The target was the HTH-type transcriptional activator HxlR: MRVCSEGFDEAFIDENRDMYAISFTQYILSGRWKHFILWYLREGPRRYSDIKKYLGGLSQGSLTKQLRELEQDGVIQREVYPEVPPRVEYSLTDRGKKLLPILEKMEAFGREYGG

The starting antibody Fv, with its heavy (H:) and light (L:) chains each numbered sequentially, was: VH: EVQLVQSGAEVKKPGASVKVSCKASGYIFPPLGAYWVRQAPGQGLEWIGEINELLDRINFNEKFKSRATLTVDTSTSTAYLELSSLRSEDTAVYYCARDTSFDYWGQGTLVTVSS VL: DIQMTQSPSSLSASVGDRVTITCKASQNVEEMLAWFQQKPGKAPKGLIRSVDSLDSGVPSRFSGSGSGTDFTLTISSLQPEDFATYYCQQDFILPYTFGQGTKVEIK

This is the structural model for those sequences.
Amino acid sequence: MRVCSEGFDEAFIDENRDMYAISFTQYILSGRWKHFILWYLREGPRRYSDIKKYLGGLSQGSLTKQLRELEQDGVIQREVYPEVPPRVEYSLTDRGKKLLPILEKMEAFGREYGG
Amino acid sequence: EVQLVQSGAEVKKPGASVKVSCKASGYIFPPLGAYWVRQAPGQGLEWIGEINELLDRINFNEKFKSRATLTVDTSTSTAYLELSSLRSEDTAVYYCARDTSFDYWGQGTLVTVSS
Amino acid sequence: DIQMTQSPSSLSASVGDRVTITCKASQNVEEMLAWFQQKPGKAPKGLIRSVDSLDSGVPSRFSGSGSGTDFTLTISSLQPEDFATYYCQQDFILPYTFGQGTKVEIK
């Protein structure tokens, strides 16, 4: 699980458990590319280069950081296939697949007010 | 404030085992993973392995796989590296991190293996 | 295993100098290349991830560049606190591996 050094103290969390749960989901999705990565992975495993192409090549830099954060948060996983050269793929975990209905609700809201 | 505190220095004989601890505090969302490296005297950094409890996954440098055990005790927010069948070349400072930012590291644990 | 080779292994420089350190991977590591700084007796500290993404609190005089197998760390104007050993690391393929380090010393 990805961790944050900022945010709520323990007493505040105990008194606001529903807001803490919402905040946890927000932290999983926090980042420029995370919702794009999760959405792209809904159809199956992808290589790093495929994800980079999907984002339009404009995602130079922090893409690998965001992939490591999603992996640490348990919503994607890396698989290394022992070939020459080695093939590395990313896919949604069962936990990550449970975020897809949330993204669908975000899409529905966006279509209603932004198109 | 995030802090990672490792257990104290250890002196061991060849063939013994050592267990190094890495306690995390100051995180809002307790870390469920750990990342371990070591550094022999006057040498560079060597990756040992990582554990991710959310993915039920442990990755090792193959060099250590038969002798190393990585665990996390979620109730105390403490990660452990246990290394068995110690040799003199295992003499090193062992460092932990608890997230992929690597902004926060333990202070290091010197393990000395001598007869 | 992916071998990470740094050049030079050490260098001497003066405050204000431009310092360039190279890191060569034995095979393509995509953009999964990080740089770390380590001072004597201290834990390593992250500087740069994803080739060129500065970690939080890292001064802008540090920059990274490169792709595939050839990578560079640049310090545009060396400061007294920058005298340290620098390591590159790939985290593309297990085992994740470090370069042998580059020691930057005061001239």

All structures here were modeled, and every effect on binding is a prediction drawn from them rather than a measurement.

## Variant 1: CDR-L1

L:Glu31Tyr/L:Met32Ile changed two neighbors that both contacted target Tyr48. L:Glu31 also formed a salt bridge with target Lys52, and L:Met32 reached Thr64. The pair was predicted to be severely damaging. No reliable binding pose emerged. Losing the charge pair or the flexible methionine could have been responsible, but the two were not tested separately.

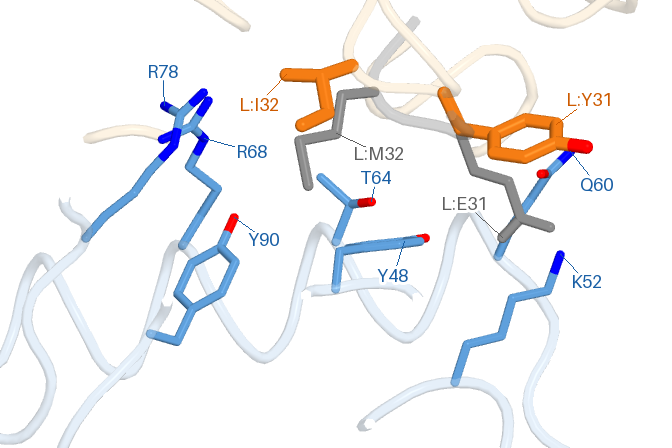
L:Glu31Tyr/L:Met32Ile near target Tyr48, Lys52 and Thr64, with old side chains gray, new ones orange and target residues blue. Each close-up shows one of several predicted models, with close polar atoms joined by dashes; the text counts only contacts that most of the models share.

## Variant 2: CDR-H1 and CDR-H2

In H:Ile28Thr/H:Arg57Lys, the original isoleucine lay against target Gly7, while the arginine bonded to the backbone of target Arg78 and paired with Glu79. Predicted affinity was lower, and the complex could not be modeled with confidence. Threonine offers less nonpolar surface and lysine fewer hydrogen-bond donors, so either may have contributed.

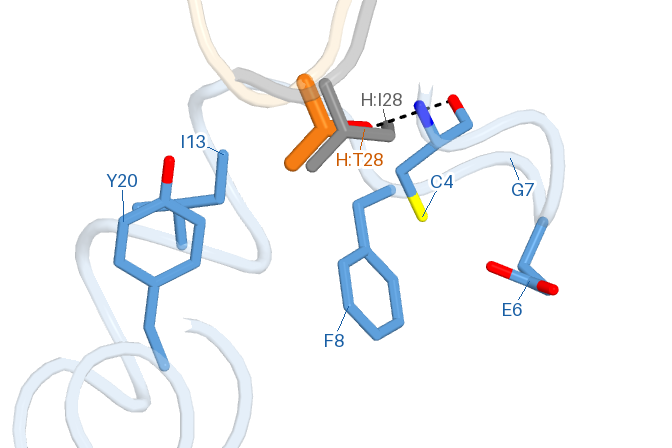
H:Ile28Thr with target Cys4, Gly7, Phe8 and Tyr20.

## Variant 3: CDR-H2

H:Asn52Asp altered a residue that hydrogen-bonded to the backbone of target Glu71. The calculation strongly disfavored it and gave no dependable pose. Although similar in shape, aspartate cannot donate a hydrogen bond as asparagine does, and its charge was probably unwelcome beside a glutamate.

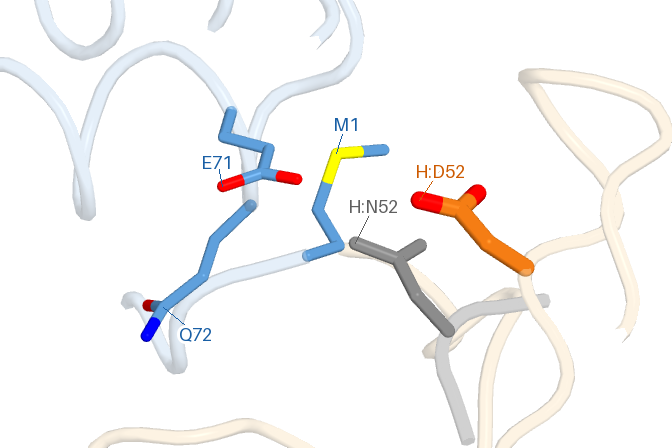
H:Asn52Asp beside target Glu71 and Gln72.

## Variant 4: CDR-H2

H:Leu54Asn replaced a leucine resting against target Asp73 and Gly74. It was predicted to boost binding and became the working design. The asparagine kept contact with Asp73 and hydrogen-bonded to target Arg95 and the Gln72 backbone, although L:Asp91 lost a backbone bond to target Arg78. An amide likely suited these polar surroundings better than a hydrocarbon.

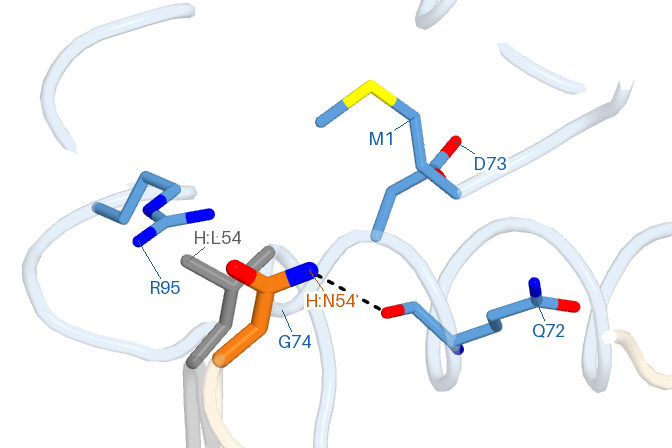
H:Leu54Asn among target Gln72, Asp73, Gly74 and Arg95.

## Variant 5: CDR-L3

L:Asp91Glu/L:Tyr96Trp changed two partners of target Arg68, which at this stage formed a salt bridge with the aspartate and a hydrogen bond with the tyrosine. The variant was superior by the score, and both replacements were carried forward.

L:Glu91 preserved the salt bridge and reached target Thr64, while L:Trp96 lay against Arg68 and Arg78. Elsewhere, H:Arg98, L:Arg49 and L:Ser53 gained contacts with target Gln72, Ser62 and Gly61, respectively. A longer acid and a broad ring plausibly fitted this arginine-rich patch, though neither can be credited alone.

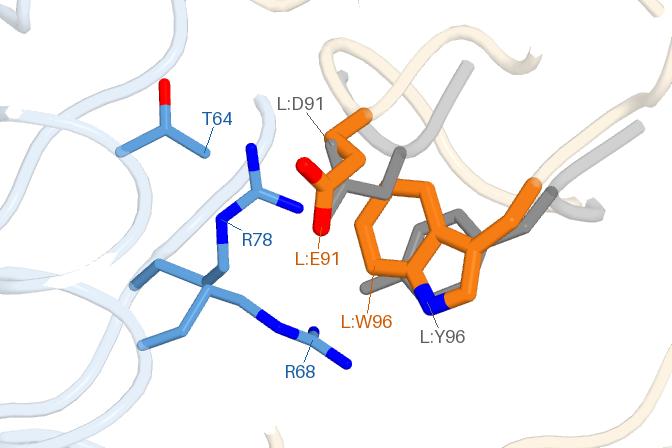
L:Asp91Glu/L:Tyr96Trp with target Thr64, Arg68 and Arg78.

## Variant 6: CDR-H2 and CDR-L3

H:Arg57Glu/L:Phe92Arg reversed one charge and introduced another. H:Arg57 had hydrogen-bonded to target Gln77 and the Arg78 backbone, and L:Phe92 had touched Val88 while bonding to Arg78 through its own backbone. Predicted affinity was much lower, with no trustworthy pose. Removing the arginine's donors or putting a charge against the valine could each explain this.

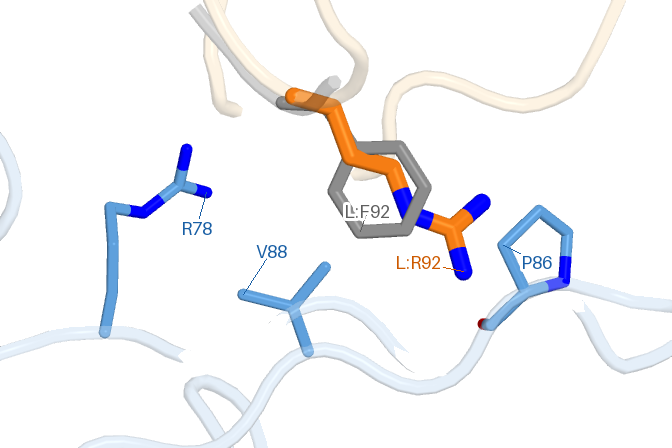
L:Phe92Arg near target Arg78, Pro86 and Val88, with the variant laid onto the earlier design's pose.

## Variant 7: CDR-H1

H:Gly26Asp added a side chain where there had been no consistent target contact. It was predicted to diminish binding sharply. The aspartate only grazed target Cys4 and Ser5, and the contacts that H:Arg98, L:Arg49 and L:Ser53 had gained in variant 5 disappeared. Glycine may have permitted a loop shape that aspartate could not readily adopt.

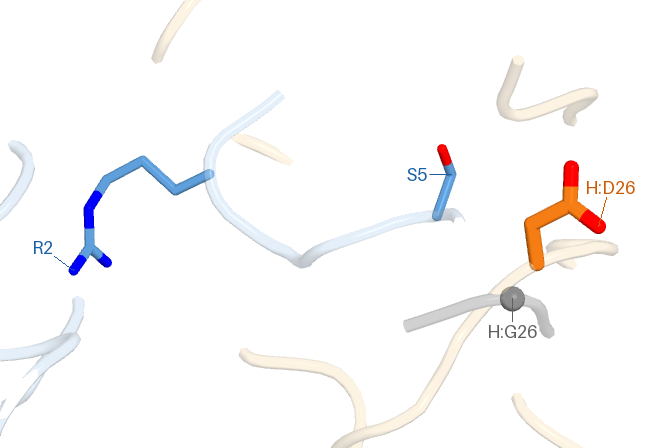
H:Gly26Asp near target Arg2 and Ser5.

## Variant 8: CDR-L2

L:Ser50Asp replaced a serine hydrogen-bonded to target Ser62 and Thr64. The result was far inferior by the score. The aspartate nevertheless kept those bonds and added others to target Tyr48 and the Leu63 backbone, while H:Ile28 and L:Ser53 lost bonds to target Tyr20 and Gly61. Extra hydrogen bonds may not have repaid the cost of stripping water from a charged group.

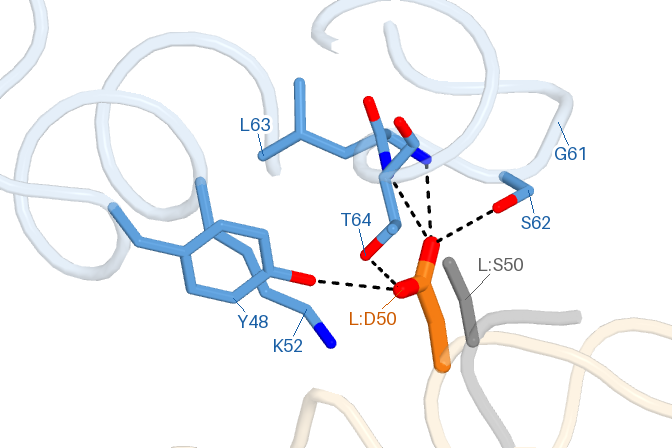
L:Ser50Asp with target Tyr48, Ser62, Leu63 and Thr64.

## Variant 9: CDR-H1

H:Tyr35Ser shrank a residue that only brushed target Arg68 and Gln72. The calculation disfavored this by a wide margin. The serine made no lasting target contact, and target Arg68 lost both its salt bridge with H:Glu50 and its contact with H:Thr100. New light-chain contacts with target Tyr48 and Tyr90 evidently did not compensate. The ring probably supported the residues surrounding Arg68.

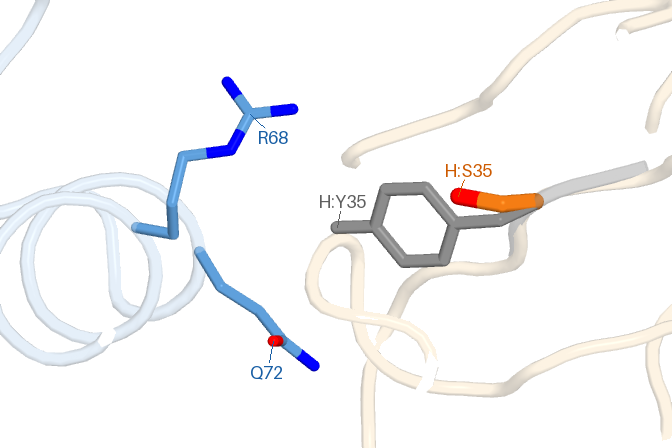
H:Tyr35Ser near target Arg68 and Gln72.

## Variant 10: CDR-H2

H:Asn52Tyr revisited the asparagine that bonded to the target Glu71 backbone and now also touched Gln72. It was predicted to be highly damaging, and the binder's placement became uncertain. Taken with the aspartate result, this suggested that the site needed a compact, neutral hydrogen-bond donor.

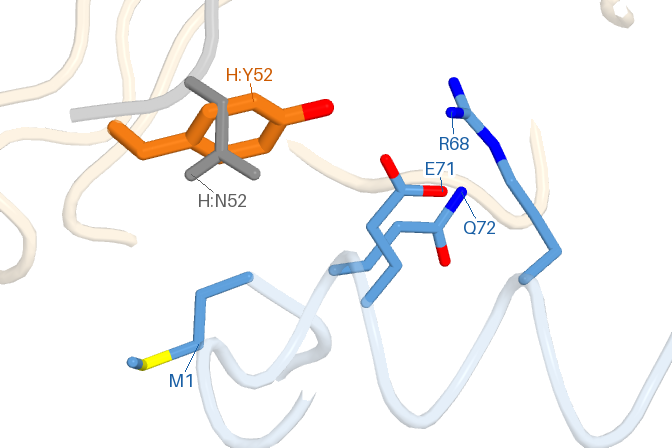
H:Asn52Tyr with target Arg68, Glu71 and Gln72.

## Variant 11: CDR-L2 and CDR-L3

L:Ser50Tyr/L:Ile93Thr replaced the serine bonded to target Ser62 and Thr64, along with an isoleucine lying against Pro86 and Val88. Predicted affinity fell steeply, and no convincing pose was found. Tyrosine may have crowded the serine's site, or threonine may have weakened a nonpolar contact.

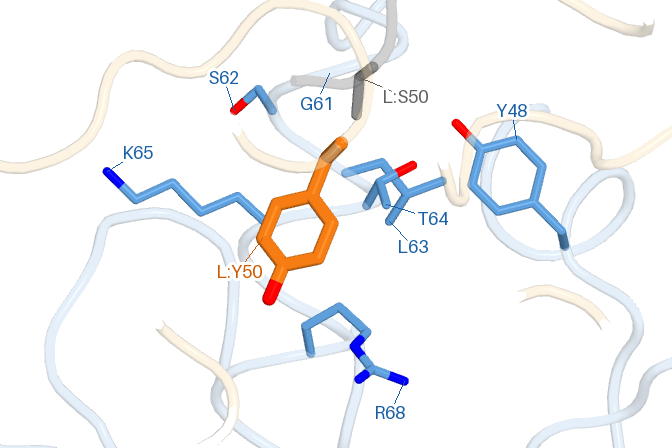
L:Ser50Tyr beside target Gly61, Ser62, Thr64 and Lys65.

## Variant 12: CDR-H1

H:Ile28Phe enlarged a residue that now touched target Phe8 and bonded through its backbone to Tyr20. The replacement was predicted to be tolerated, scoring about level, and the working design kept isoleucine. The new ring contacted both target aromatics, but the backbone bond was lost, as were hydrogen bonds from H:Arg57 and L:Ser53. Gains and losses may have canceled.

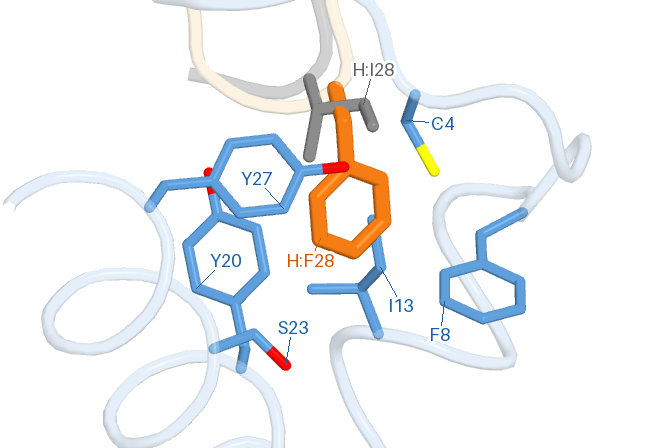
H:Ile28Phe with target Cys4, Phe8 and Tyr20.

## Variant 13: CDR-L3

L:Phe92Asp put an acid in place of the phenylalanine that contacted target Val88 and made a backbone bond to Arg78. It was strongly disfavored by the calculation, which could not settle on a credible pose. Despite the nearby target arginine, this position appeared to need nonpolar bulk, a reading also consistent with variant 6.

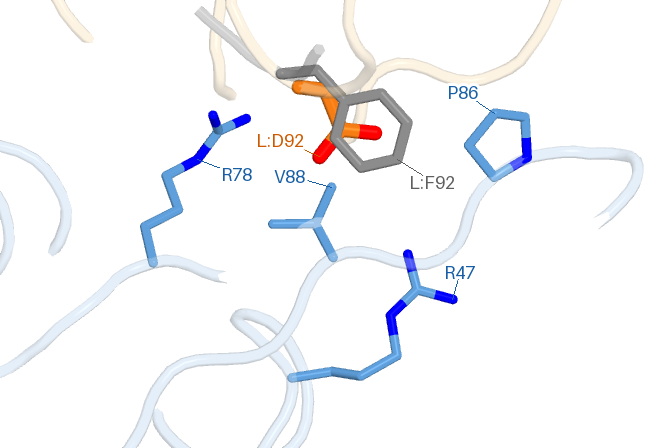
L:Phe92Asp near target Arg47, Arg78, Pro86 and Val88.

## Variant 14: CDR-H1

H:Pro30Leu exchanged a proline that made only glancing contact with target Tyr20. The variant was inferior by the score. Leucine found no stable partner, L:Glu91 lost its salt bridge with target Arg68, and L:Ser53 lost its bond to Gly61. Local contacts did not explain these distant losses, though proline may have helped hold the loop's shape.

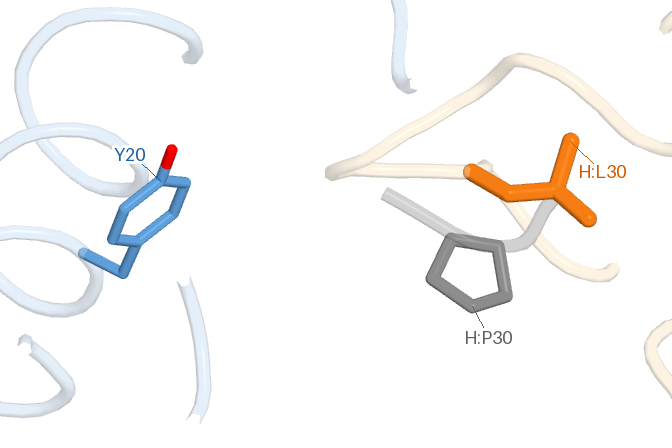
H:Pro30Leu near target Tyr20.

## Variant 15: CDR-H1 and CDR-H3

H:Phe29Tyr/H:Thr100Val added one hydroxyl and removed another. The phenylalanine had nestled among target Tyr20, Ser23, Phe24 and Tyr27. The threonine had touched target Arg68 and bonded to Gln72 through both side chain and backbone. The combination was predicted to be advantageous and became the working design.

H:Tyr29 retained the ring's contacts and added hydrogen bonds to the backbone of target Tyr20 and Phe24. H:Val100 gave up the side-chain bond, kept the backbone bond and extended its contacts to target Glu69. Both replacements roughly preserved shape, which probably helped, but their separate contributions remained unknown.

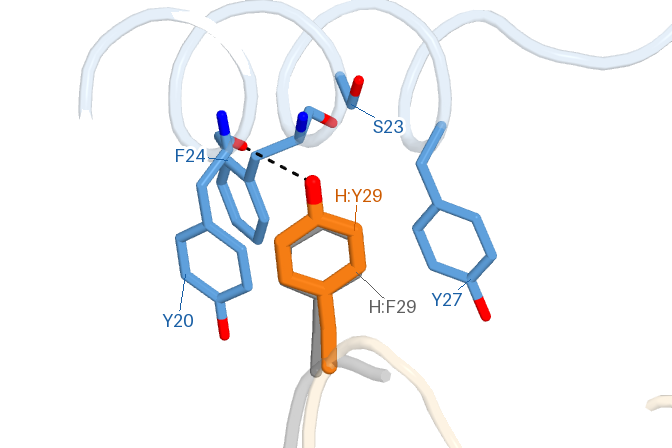
H:Phe29Tyr among target Tyr20, Ser23, Phe24 and Tyr27.

## Variant 16: CDR-H1 and CDR-H3

H:Tyr29Glu/H:Val100Pro changed the same positions, replacing the ring set among the target aromatics and the valine beside target Arg68, Glu69 and Gln72. This was predicted to diminish binding greatly.

H:Glu29 bonded to target Tyr20 and touched Phe24 but no longer reached Ser23 or Tyr27. H:Pro100 kept the valine's neighbors but lost the backbone bond to Gln72, as might be expected of a residue without an amide hydrogen. H:Tyr35 gained a bond to target Gln72, while H:Asn54 lost packing against Arg95. Either replacement could have driven the decline.

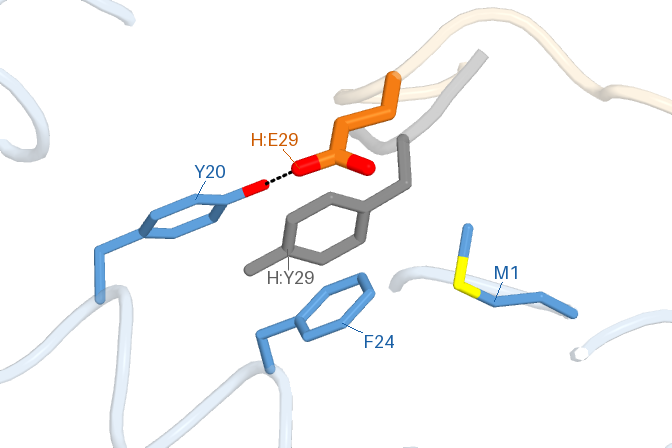
H:Tyr29Glu near target Tyr20 and Phe24, with the old binder laid onto the new pose.

## Variant 17: CDR-H1

H:Gly33Tyr placed a large side chain at a position with no persistent target contact. Predicted affinity was higher, and the replacement was kept. The tyrosine hydrogen-bonded to target Arg68 and rested against Gln72, apparently filling unused space. H:Asn52 gained a bond to the target Gln72 backbone and L:Met32 regained contact with Thr64, while H:Arg98, L:Arg49 and L:Ser50 lost contacts with target Gln72, Ser62 and Leu63, respectively.

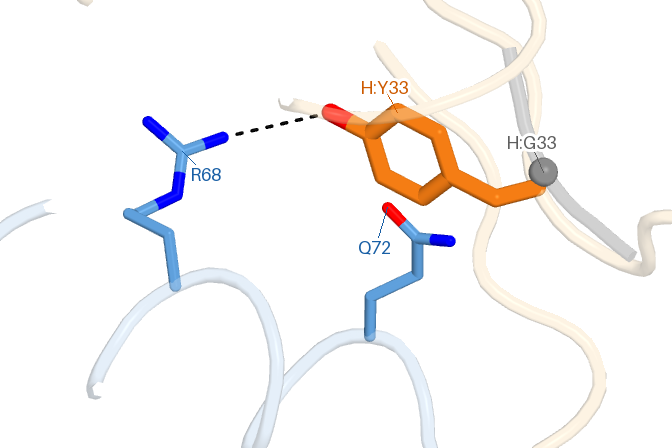
H:Gly33Tyr with target Arg68 and Gln72.

## The resulting design

Variant 17 was the best overall, carrying H:Phe29Tyr/H:Gly33Tyr/H:Leu54Asn/H:Thr100Val/L:Asp91Glu/L:Tyr96Trp. It was far superior to the starting antibody by the score, and its interface was modeled with confidence.

Its sequence was: VH: EVQLVQSGAEVKKPGASVKVSCKASGYIYPPLYAYWVRQAPGQGLEWIGEINENLDRINFNEKFKSRATLTVDTSTSTAYLELSSLRSEDTAVYYCARDVSFDYWGQGTLVTVSS VL: DIQMTQSPSSLSASVGDRVTITCKASQNVEEMLAWFQQKPGKAPKGLIRSVDSLDSGVPSRFSGSGSGTDFTLTISSLQPEDFATYYCQQEFILPWTFGQGTKVEIK

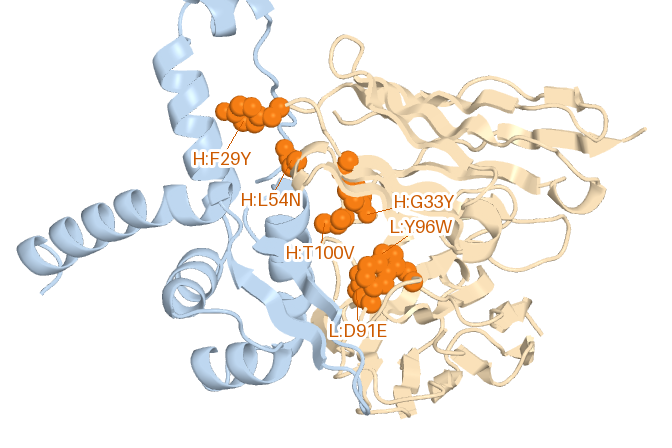
The whole final complex, with the target pale blue, the binder pale orange and side chains that differ from the start as orange spheres.

## What the predictions favored

The modeled interface centered on target Arg68 and Gln72. Around them, the predictions favored acids at H:50 and L:91, tyrosines at H:33 and H:35, and valine at H:100 with its backbone bond intact. Tryptophan at L:96 lay against neighboring target Arg78. Compact, neutral amides at H:52 and H:54 suited the target's Glu71–Gln72 backbone and Arg95.

Away from this center, the preferred designs had an aromatic ring at H:29 among target Tyr20, Phe24 and Tyr27, isoleucine or phenylalanine at H:28, and nonpolar residues at L:92 and L:93 against Val88 and Pro86. They also retained serine at L:50 beside target Thr64, glutamate at L:31 opposite Lys52, methionine at L:32 against Tyr48 and arginine at H:57 beside Gln77. Support for the residues at H:29, H:57, H:100, L:31, L:32, L:91, L:93 and L:96 came only from paired replacements.

The predictions argued against acids at H:52, L:50 and L:92, and against a bulky ring at H:52. They also disfavored the replacements tried at H:Gly26, H:Pro30 and H:Tyr35, which touched the target little but may have shaped the binding site. Overall, they favored matching local polarity and filling open space while preserving the network around target Arg68.